# Shaping a minibinder for a ClpS core domain

How does a small protein cover a greasy patch that has charged side chains all around it? This is the problem posed by the target, an adaptor protein ClpS core domain-containing protein from Phycisphaerae. Its largely helical site sets aromatic and aliphatic residues among arginines and glutamates, and burying a charge without a partner generally costs energy.

All structures and outcomes described here are computed predictions, and none has been measured.

The target sequence, which may be one domain of the protein: MNLWQRKMIDRYTRAMEPSKQAQSTPAPNLAPPRLDRLPGWKVLLHNDQSNEFGHVIRTVARVCLLGAQEAFDRTREAHEYGLSLLTVTHREHAELLREQLAEFGLEVTIEPES

The starting binder, 94 residues long: SDEFKKAVLRQVLPVVERLLKGEKVSEDGTDKDQLFVFAGFVRGVPEEELAKFLSDDELDSLESIVENFENGNFDLSKAELKLIKKVIDYVLAQ

This is the structural model for those sequences.
Amino acid sequence: MNLWQRKMIDRYTRAMEPSKQAQSTPAPNLAPPRLDRLPGWKVLLHNDQSNEFGHVIRTVARVCLLGAQEAFDRTREAHEYGLSLLTVTHREHAELLREQLAEFGLEVTIEPES
Amino acid sequence: SDEFKKAVLRQVLPVVERLLKGEKVSEDGTDKDQLFVFAGFVRGVPEEELAKFLSDDELDSLESIVENFENGNFDLSKAELKLIKKVIDYVLAQ
């Protein structure tokens, strides 16, 4: 695994860290309270036949804060397989990213994780 | 996949050629975006494939160029632009 692959994995891990929620423990100590992870929302890039690949790559890198190789690979994946996962984030942010990407003419959808 | 890589590099090549003629990087950021895309391409190529047509010194220079692009530094010498063009020309000829 090269240095850039490790950096991409670390970025996803940090972006997916749960926020704390105010919750009481409903059960005895045998079921300790868990830090609830809010369900993530997937931001999905669809295959795009109307935009130049360079435009797509530049746009997803800037809007989604992807490294150069990651943006290249996500765009290739969308081209080759029809769909690519750009990021997973909280709902309001995913809605903003979809809106911003759509302003540049990209086909993007969002959906809850699982 | 070769066609995707070639399609991307066909869009980068005119930028490199303009810069070789002495033009400055565009103020709207589109040249920088294309150079950033070149970095993404290079990171996806195994070093042994690049070594088929690049010397060890050229490989070291290419690594430095790509690192600079990833860090937002798009200052390029004529020699560095010629190296970028050499890579693009080789790939498009395949």

Each candidate is made from the incumbent, the best design so far, and compared with it.

1. The paired replacements S1N and R43M leave the modelled interaction about as strong as before. Binder S1 grazes target R76 and E80, while N1 finds no steady partner. In the binder's second helix, M43 rests against target Q69 and keeps the backbone hydrogen bond that R43 makes, which suggests that this contact does not need arginine. The starting design remains the incumbent.

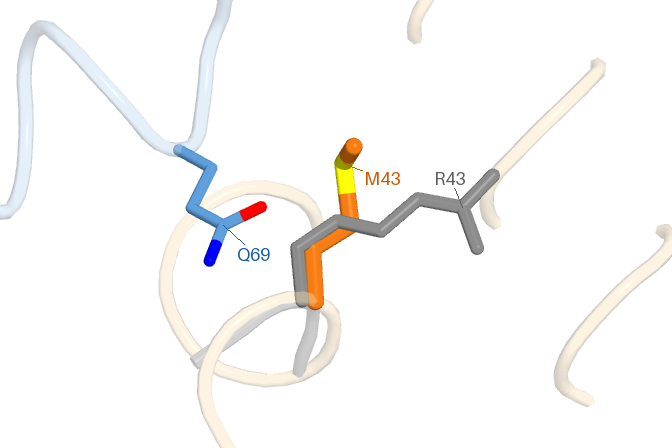
R43M beside target Q69, with the old binder overlaid on the new pose, the old side chain in gray, the new one in orange and the target residue in blue. Each close-up shows one of several predicted models, with close polar atoms joined by dashes; the text counts only contacts that most of the models share.

2. Q34R is predicted to stabilize the complex. Binder Q34, in the second helix, has no steady target contact, whereas R34 forms a salt bridge with E52 in a target loop. The longer, positive side chain probably helps by reaching that carboxylate, though other contacts also change: binder D33 meets target G54, binder F74 meets target R58, and binder R43 loses its backbone hydrogen bond to target Q69. Q34R is carried forward.

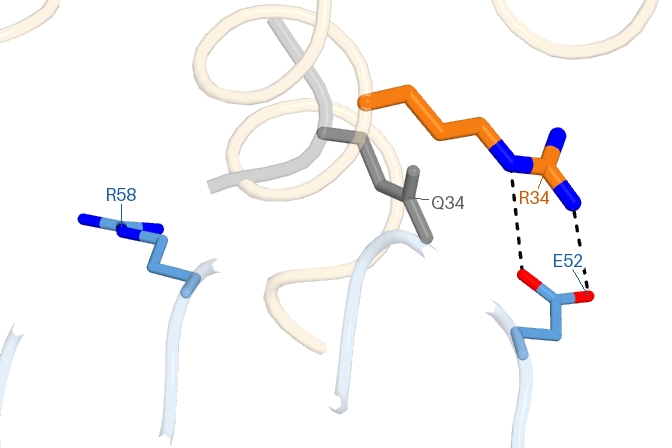
Q34R with target E52 and R58.

3. With D33N, the modelled interaction gets stronger. Both side chains lie against target G54 and R58, but the salt bridge to R58 becomes a hydrogen bond. The contacts alone do not explain the gain; one possibility is that a neutral amide is cheaper to withdraw from water than a carboxylate. The incumbent now carries Q34R and D33N.

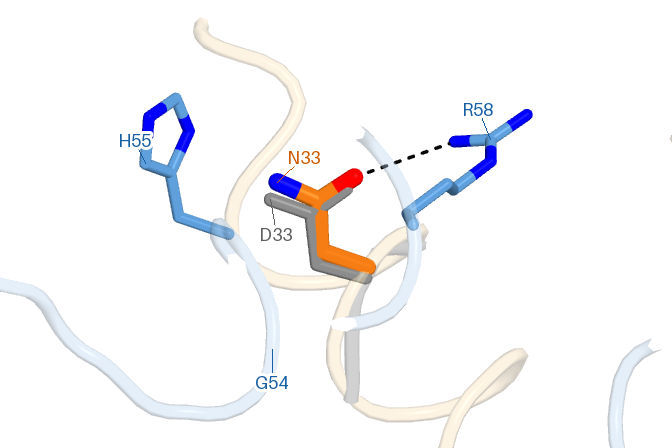
D33N with target G54, H55 and R58.

4. E47Y makes no appreciable difference to predicted stability. Binder E47, in the third helix, has no steady partner here, and the tyrosine only brushes target R11. So glancing a contact probably buries little of the ring, and the incumbent stays.

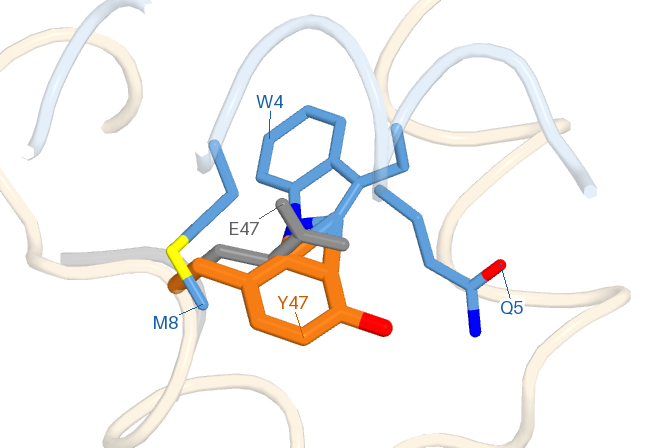
E47Y with target W4, Q5 and M8, the old binder overlaid on the new pose.

5. E48Q leaves the modelled interaction essentially unchanged. Neither the acid nor the amide at this third-helix position makes a lasting contact with the target. The replacement is not kept.

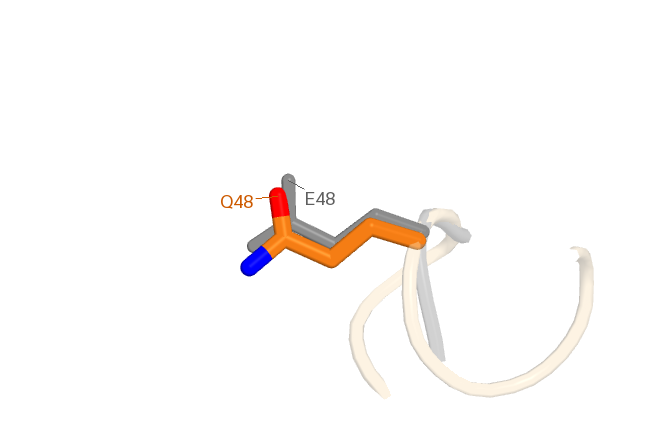
E48Q, with the old binder overlaid on the new pose and no target residue near enough to draw.

6. E47Q is predicted neither to stabilize nor to destabilize the complex. Like the glutamate, the glutamine has no steady hold on the target, so the charge seems to matter little. The incumbent keeps E47.

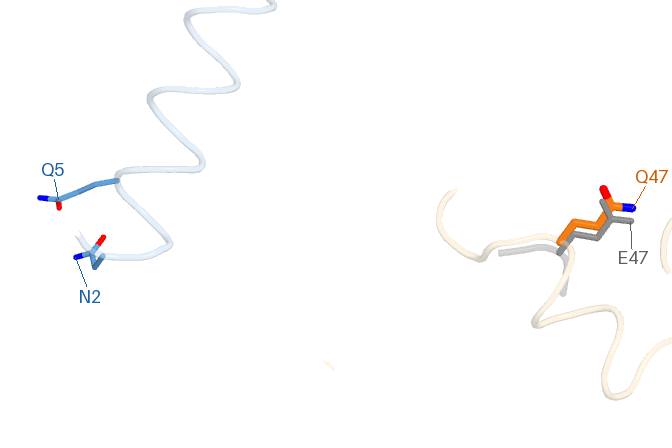
E47Q with target N2 and Q5.

7. With E48S, predicted stability holds level. Serine is shorter than glutamate and, like it, has no regular target partner. Together with E48Q, this suggests a tolerant position, and the incumbent stands.

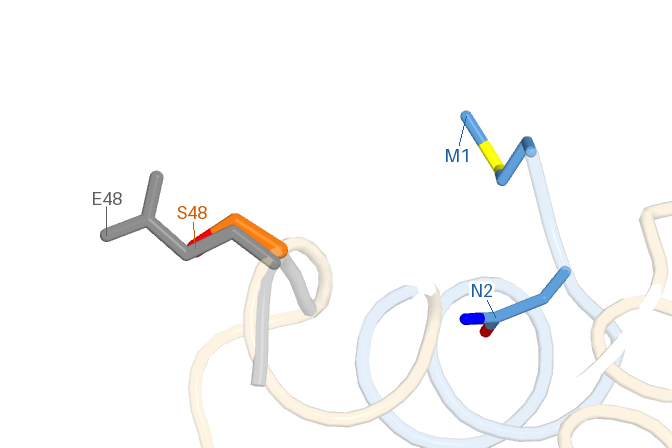
E48S with target M1 and N2.

8. F4V is predicted to destabilize the complex severely. In the binder's first helix, F4 nestles among target F53, F72, T75, R76 and H79, whereas valine reaches only target R76 and E80. The small branched side chain apparently cannot fill this aromatic pocket, and F4 is retained.

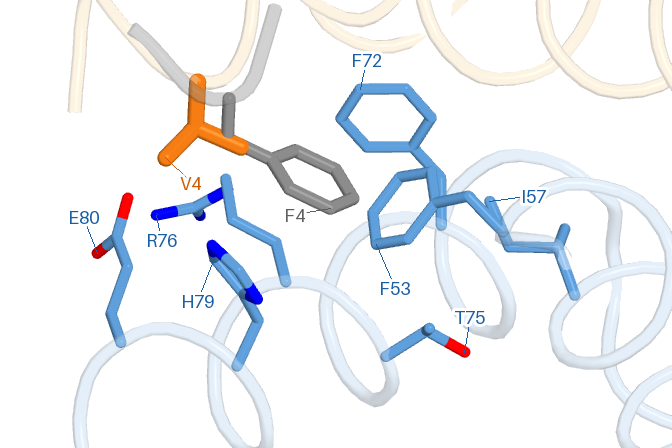
F4V with target F53, I57, F72, T75, R76, H79 and E80.

9. With F36W, the modelled interaction gets much weaker. Binder F36, in the second helix, sits against target I57, R58, A61 and A68. Tryptophan keeps these neighbours and adds target G67 and A71, but target R58 loses both its hydrogen bond to binder N33 and its contact with binder F74. The larger ring may crowd the site, touching more of the target while fitting it less well. F36 stays.

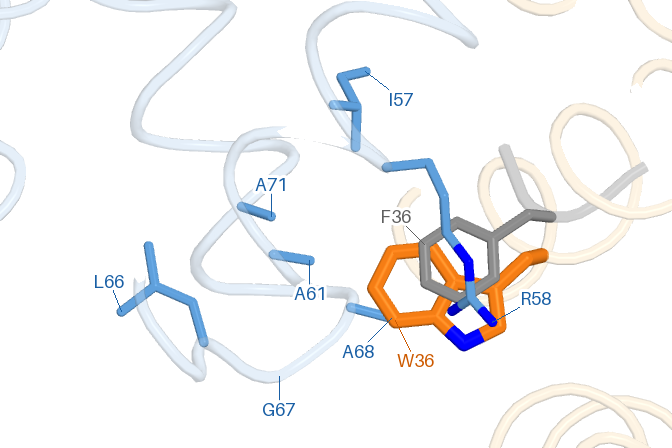
F36W with target I57, R58, A61, L66, G67, A68 and A71.

10. G40L is predicted to destabilize the complex greatly. Binder G40, in the second helix, lightly touches target A68, Q69 and F72. Leucine presses on target W4, A68 and F72, and the binder shifts: its K5 and V8 leave target F72, and its F36 leaves target I57. Binder A7 and Q11 gain contact with target F53, but the added bulk seems to lever better contacts apart. The incumbent keeps glycine.

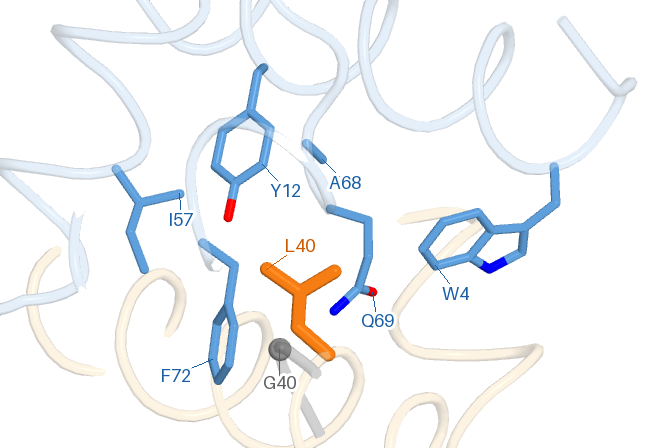
G40L with target W4, Y12, I57, A68, Q69 and F72.

11. F74D leaves predicted stability about where it is. The binder's loop residue F74 leans on target R58, while aspartate finds no steady partner despite its complementary charge. The hydrogen bond from binder N33 to target R58 also disappears. Both contacts therefore look dispensable, and their loss alone is unlikely to explain the F36W result. The incumbent is unchanged.

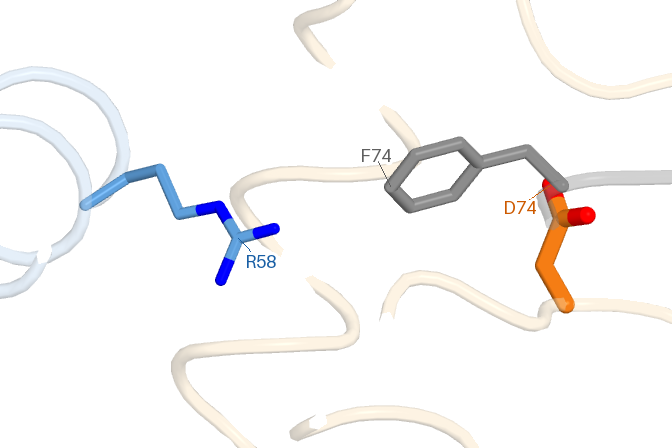
F74D with target R58.

12. S1A has little effect on the modelled interaction. Binder S1 makes a backbone hydrogen bond to target E80 in the incumbent, and alanine only skims that residue. An exposed bond at the chain end competes with water, which may be why it seems worth little. S1 remains.

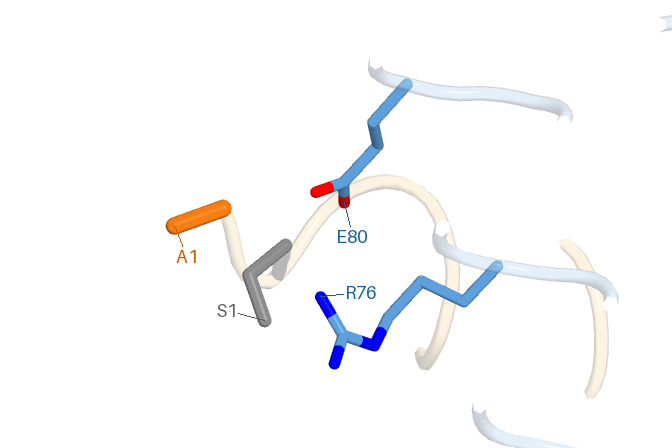
S1A with target R76 and E80.

13. With K5F, the modelled interaction gets weaker. Binder K5, in the first helix, lies against target F72, and phenylalanine keeps that contact while adding target R76. These contacts do not account for the decline. The lysine is retained.

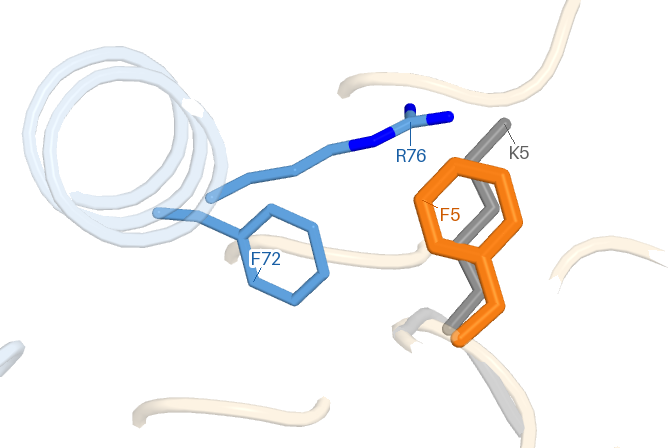
K5F with target F72 and R76.

14. K32A is predicted to leave the complex about equally stable. Both lysine and alanine at this second-helix position only graze target R58. Removing a positive charge near that arginine brings no evident benefit, and the incumbent stands.

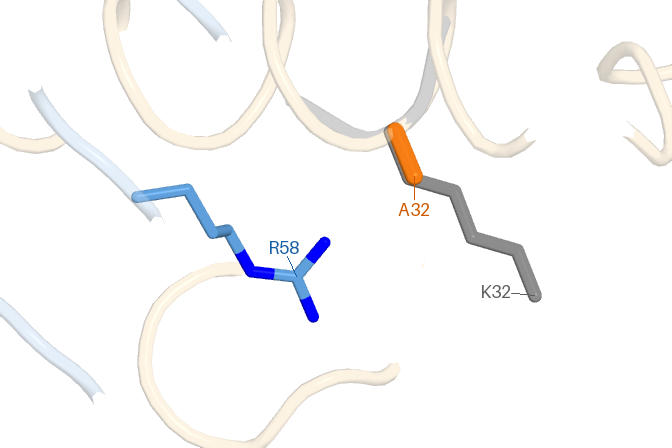
K32A with target R58.

15. Together, G40D and P46W are predicted to destabilize the complex drastically. In the incumbent, G40 lies close to target A68, Q69 and F72, while the loop residue P46 has no steady contact. The candidate cannot be placed reliably on the target, so its contacts are unknown. Crowding at binder position 40 would agree with G40L, but neither replacement is tested alone, and neither is kept.

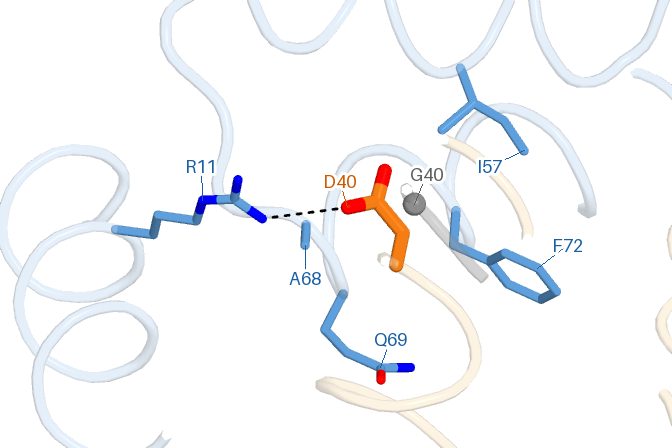
G40D with target R11, I57, A68, Q69 and F72.

16. Together, K32D and V37A are predicted to stabilize the complex. Binder D32, like the lysine, only brushes target R58. Also in the second helix, V37 presses on target G54, I57 and F72, whereas A37 touches them lightly, and binder N33 gains contact with target H55. Alanine may let the helix settle, and aspartate may suit the nearby arginine, but the credit cannot be divided. Both replacements enter the incumbent.

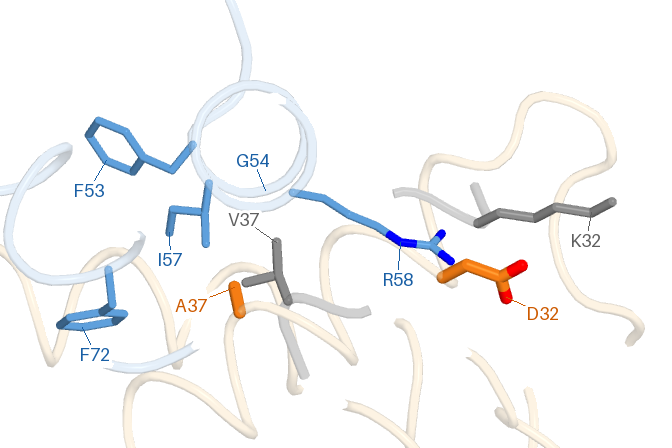
V37A and K32D with target F53, G54, I57, R58 and F72.

17. E47Q, made on this new incumbent, leaves the modelled interaction much the same. Binder E47 now rests on target W4, and glutamine gives up that contact at no apparent cost. The replacement is not adopted.

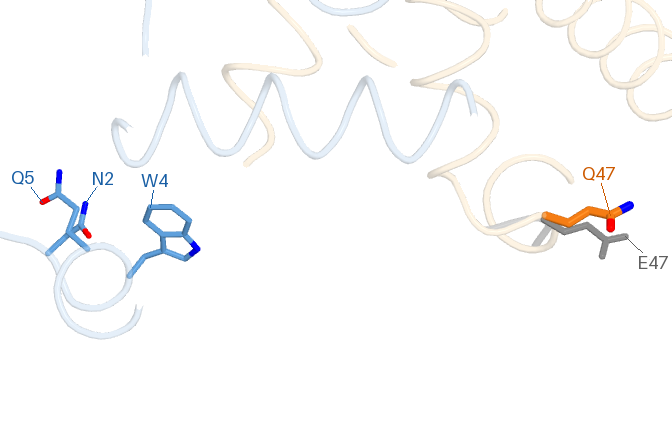
E47Q with target N2, W4 and Q5.

18. Q11L brings no clear change in predicted stability. Binder Q11, in the first helix, skims target E52 and F53. Leucine sits more firmly against both, and binder A37 gains packing with target I57. The contacts do not show why this brings no benefit, and the incumbent stays.

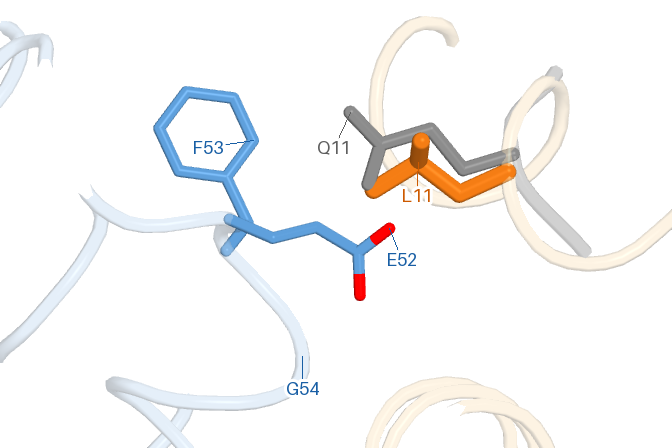
Q11L with target E52, F53 and G54.

The best design overall is candidate 16, which carries K32D, D33N, Q34R and V37A. Its modelled interaction is far stronger than that of the starting design, and its interface is predicted with confidence.

Its sequence: SDEFKKAVLRQVLPVVERLLKGEKVSEDGTDDNRLFAFAGFVRGVPEEELAKFLSDDELDSLESIVENFENGNFDLSKAELKLIKKVIDYVLAQ

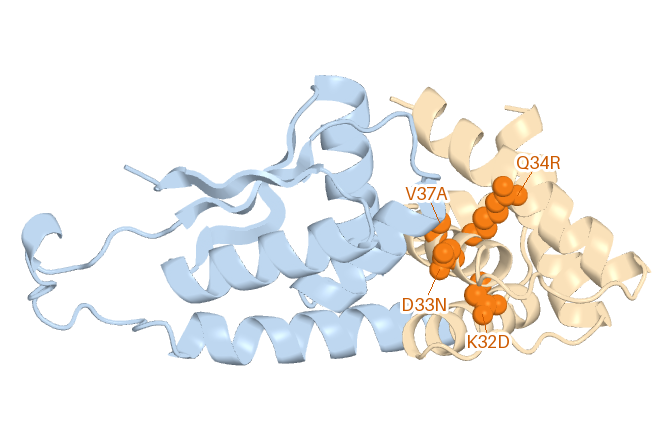
The whole final complex, with the target in pale blue, the binder in pale orange and the side chains that differ from the start as orange spheres.

For this target, the predictions favor a closely fitted hydrophobic core on the binder's first two helices. Phenylalanine at binder position 4 fills the pocket lined by target F53, F72 and H79, and phenylalanine at 36 covers target I57, R58, A61 and A68. Binder K5, V8 and F41 add packing around target F72. Where the second helix passes close to the target, small residues are favored: glycine at 40, and alanine at 37 when paired with aspartate at 32.

At the polar rim, the predictions favor arginine at binder position 34 to pair with target E52, and neutral asparagine at 33 beside target R58. Binder positions 1, 11, 43, 47, 48 and 74 tolerate the replacements tried. The changes to avoid in the binder are shrinking F4, enlarging F36, adding bulk at G40 and putting phenylalanine in place of K5. A side chain that touches more of this target does not necessarily give a stronger predicted interaction.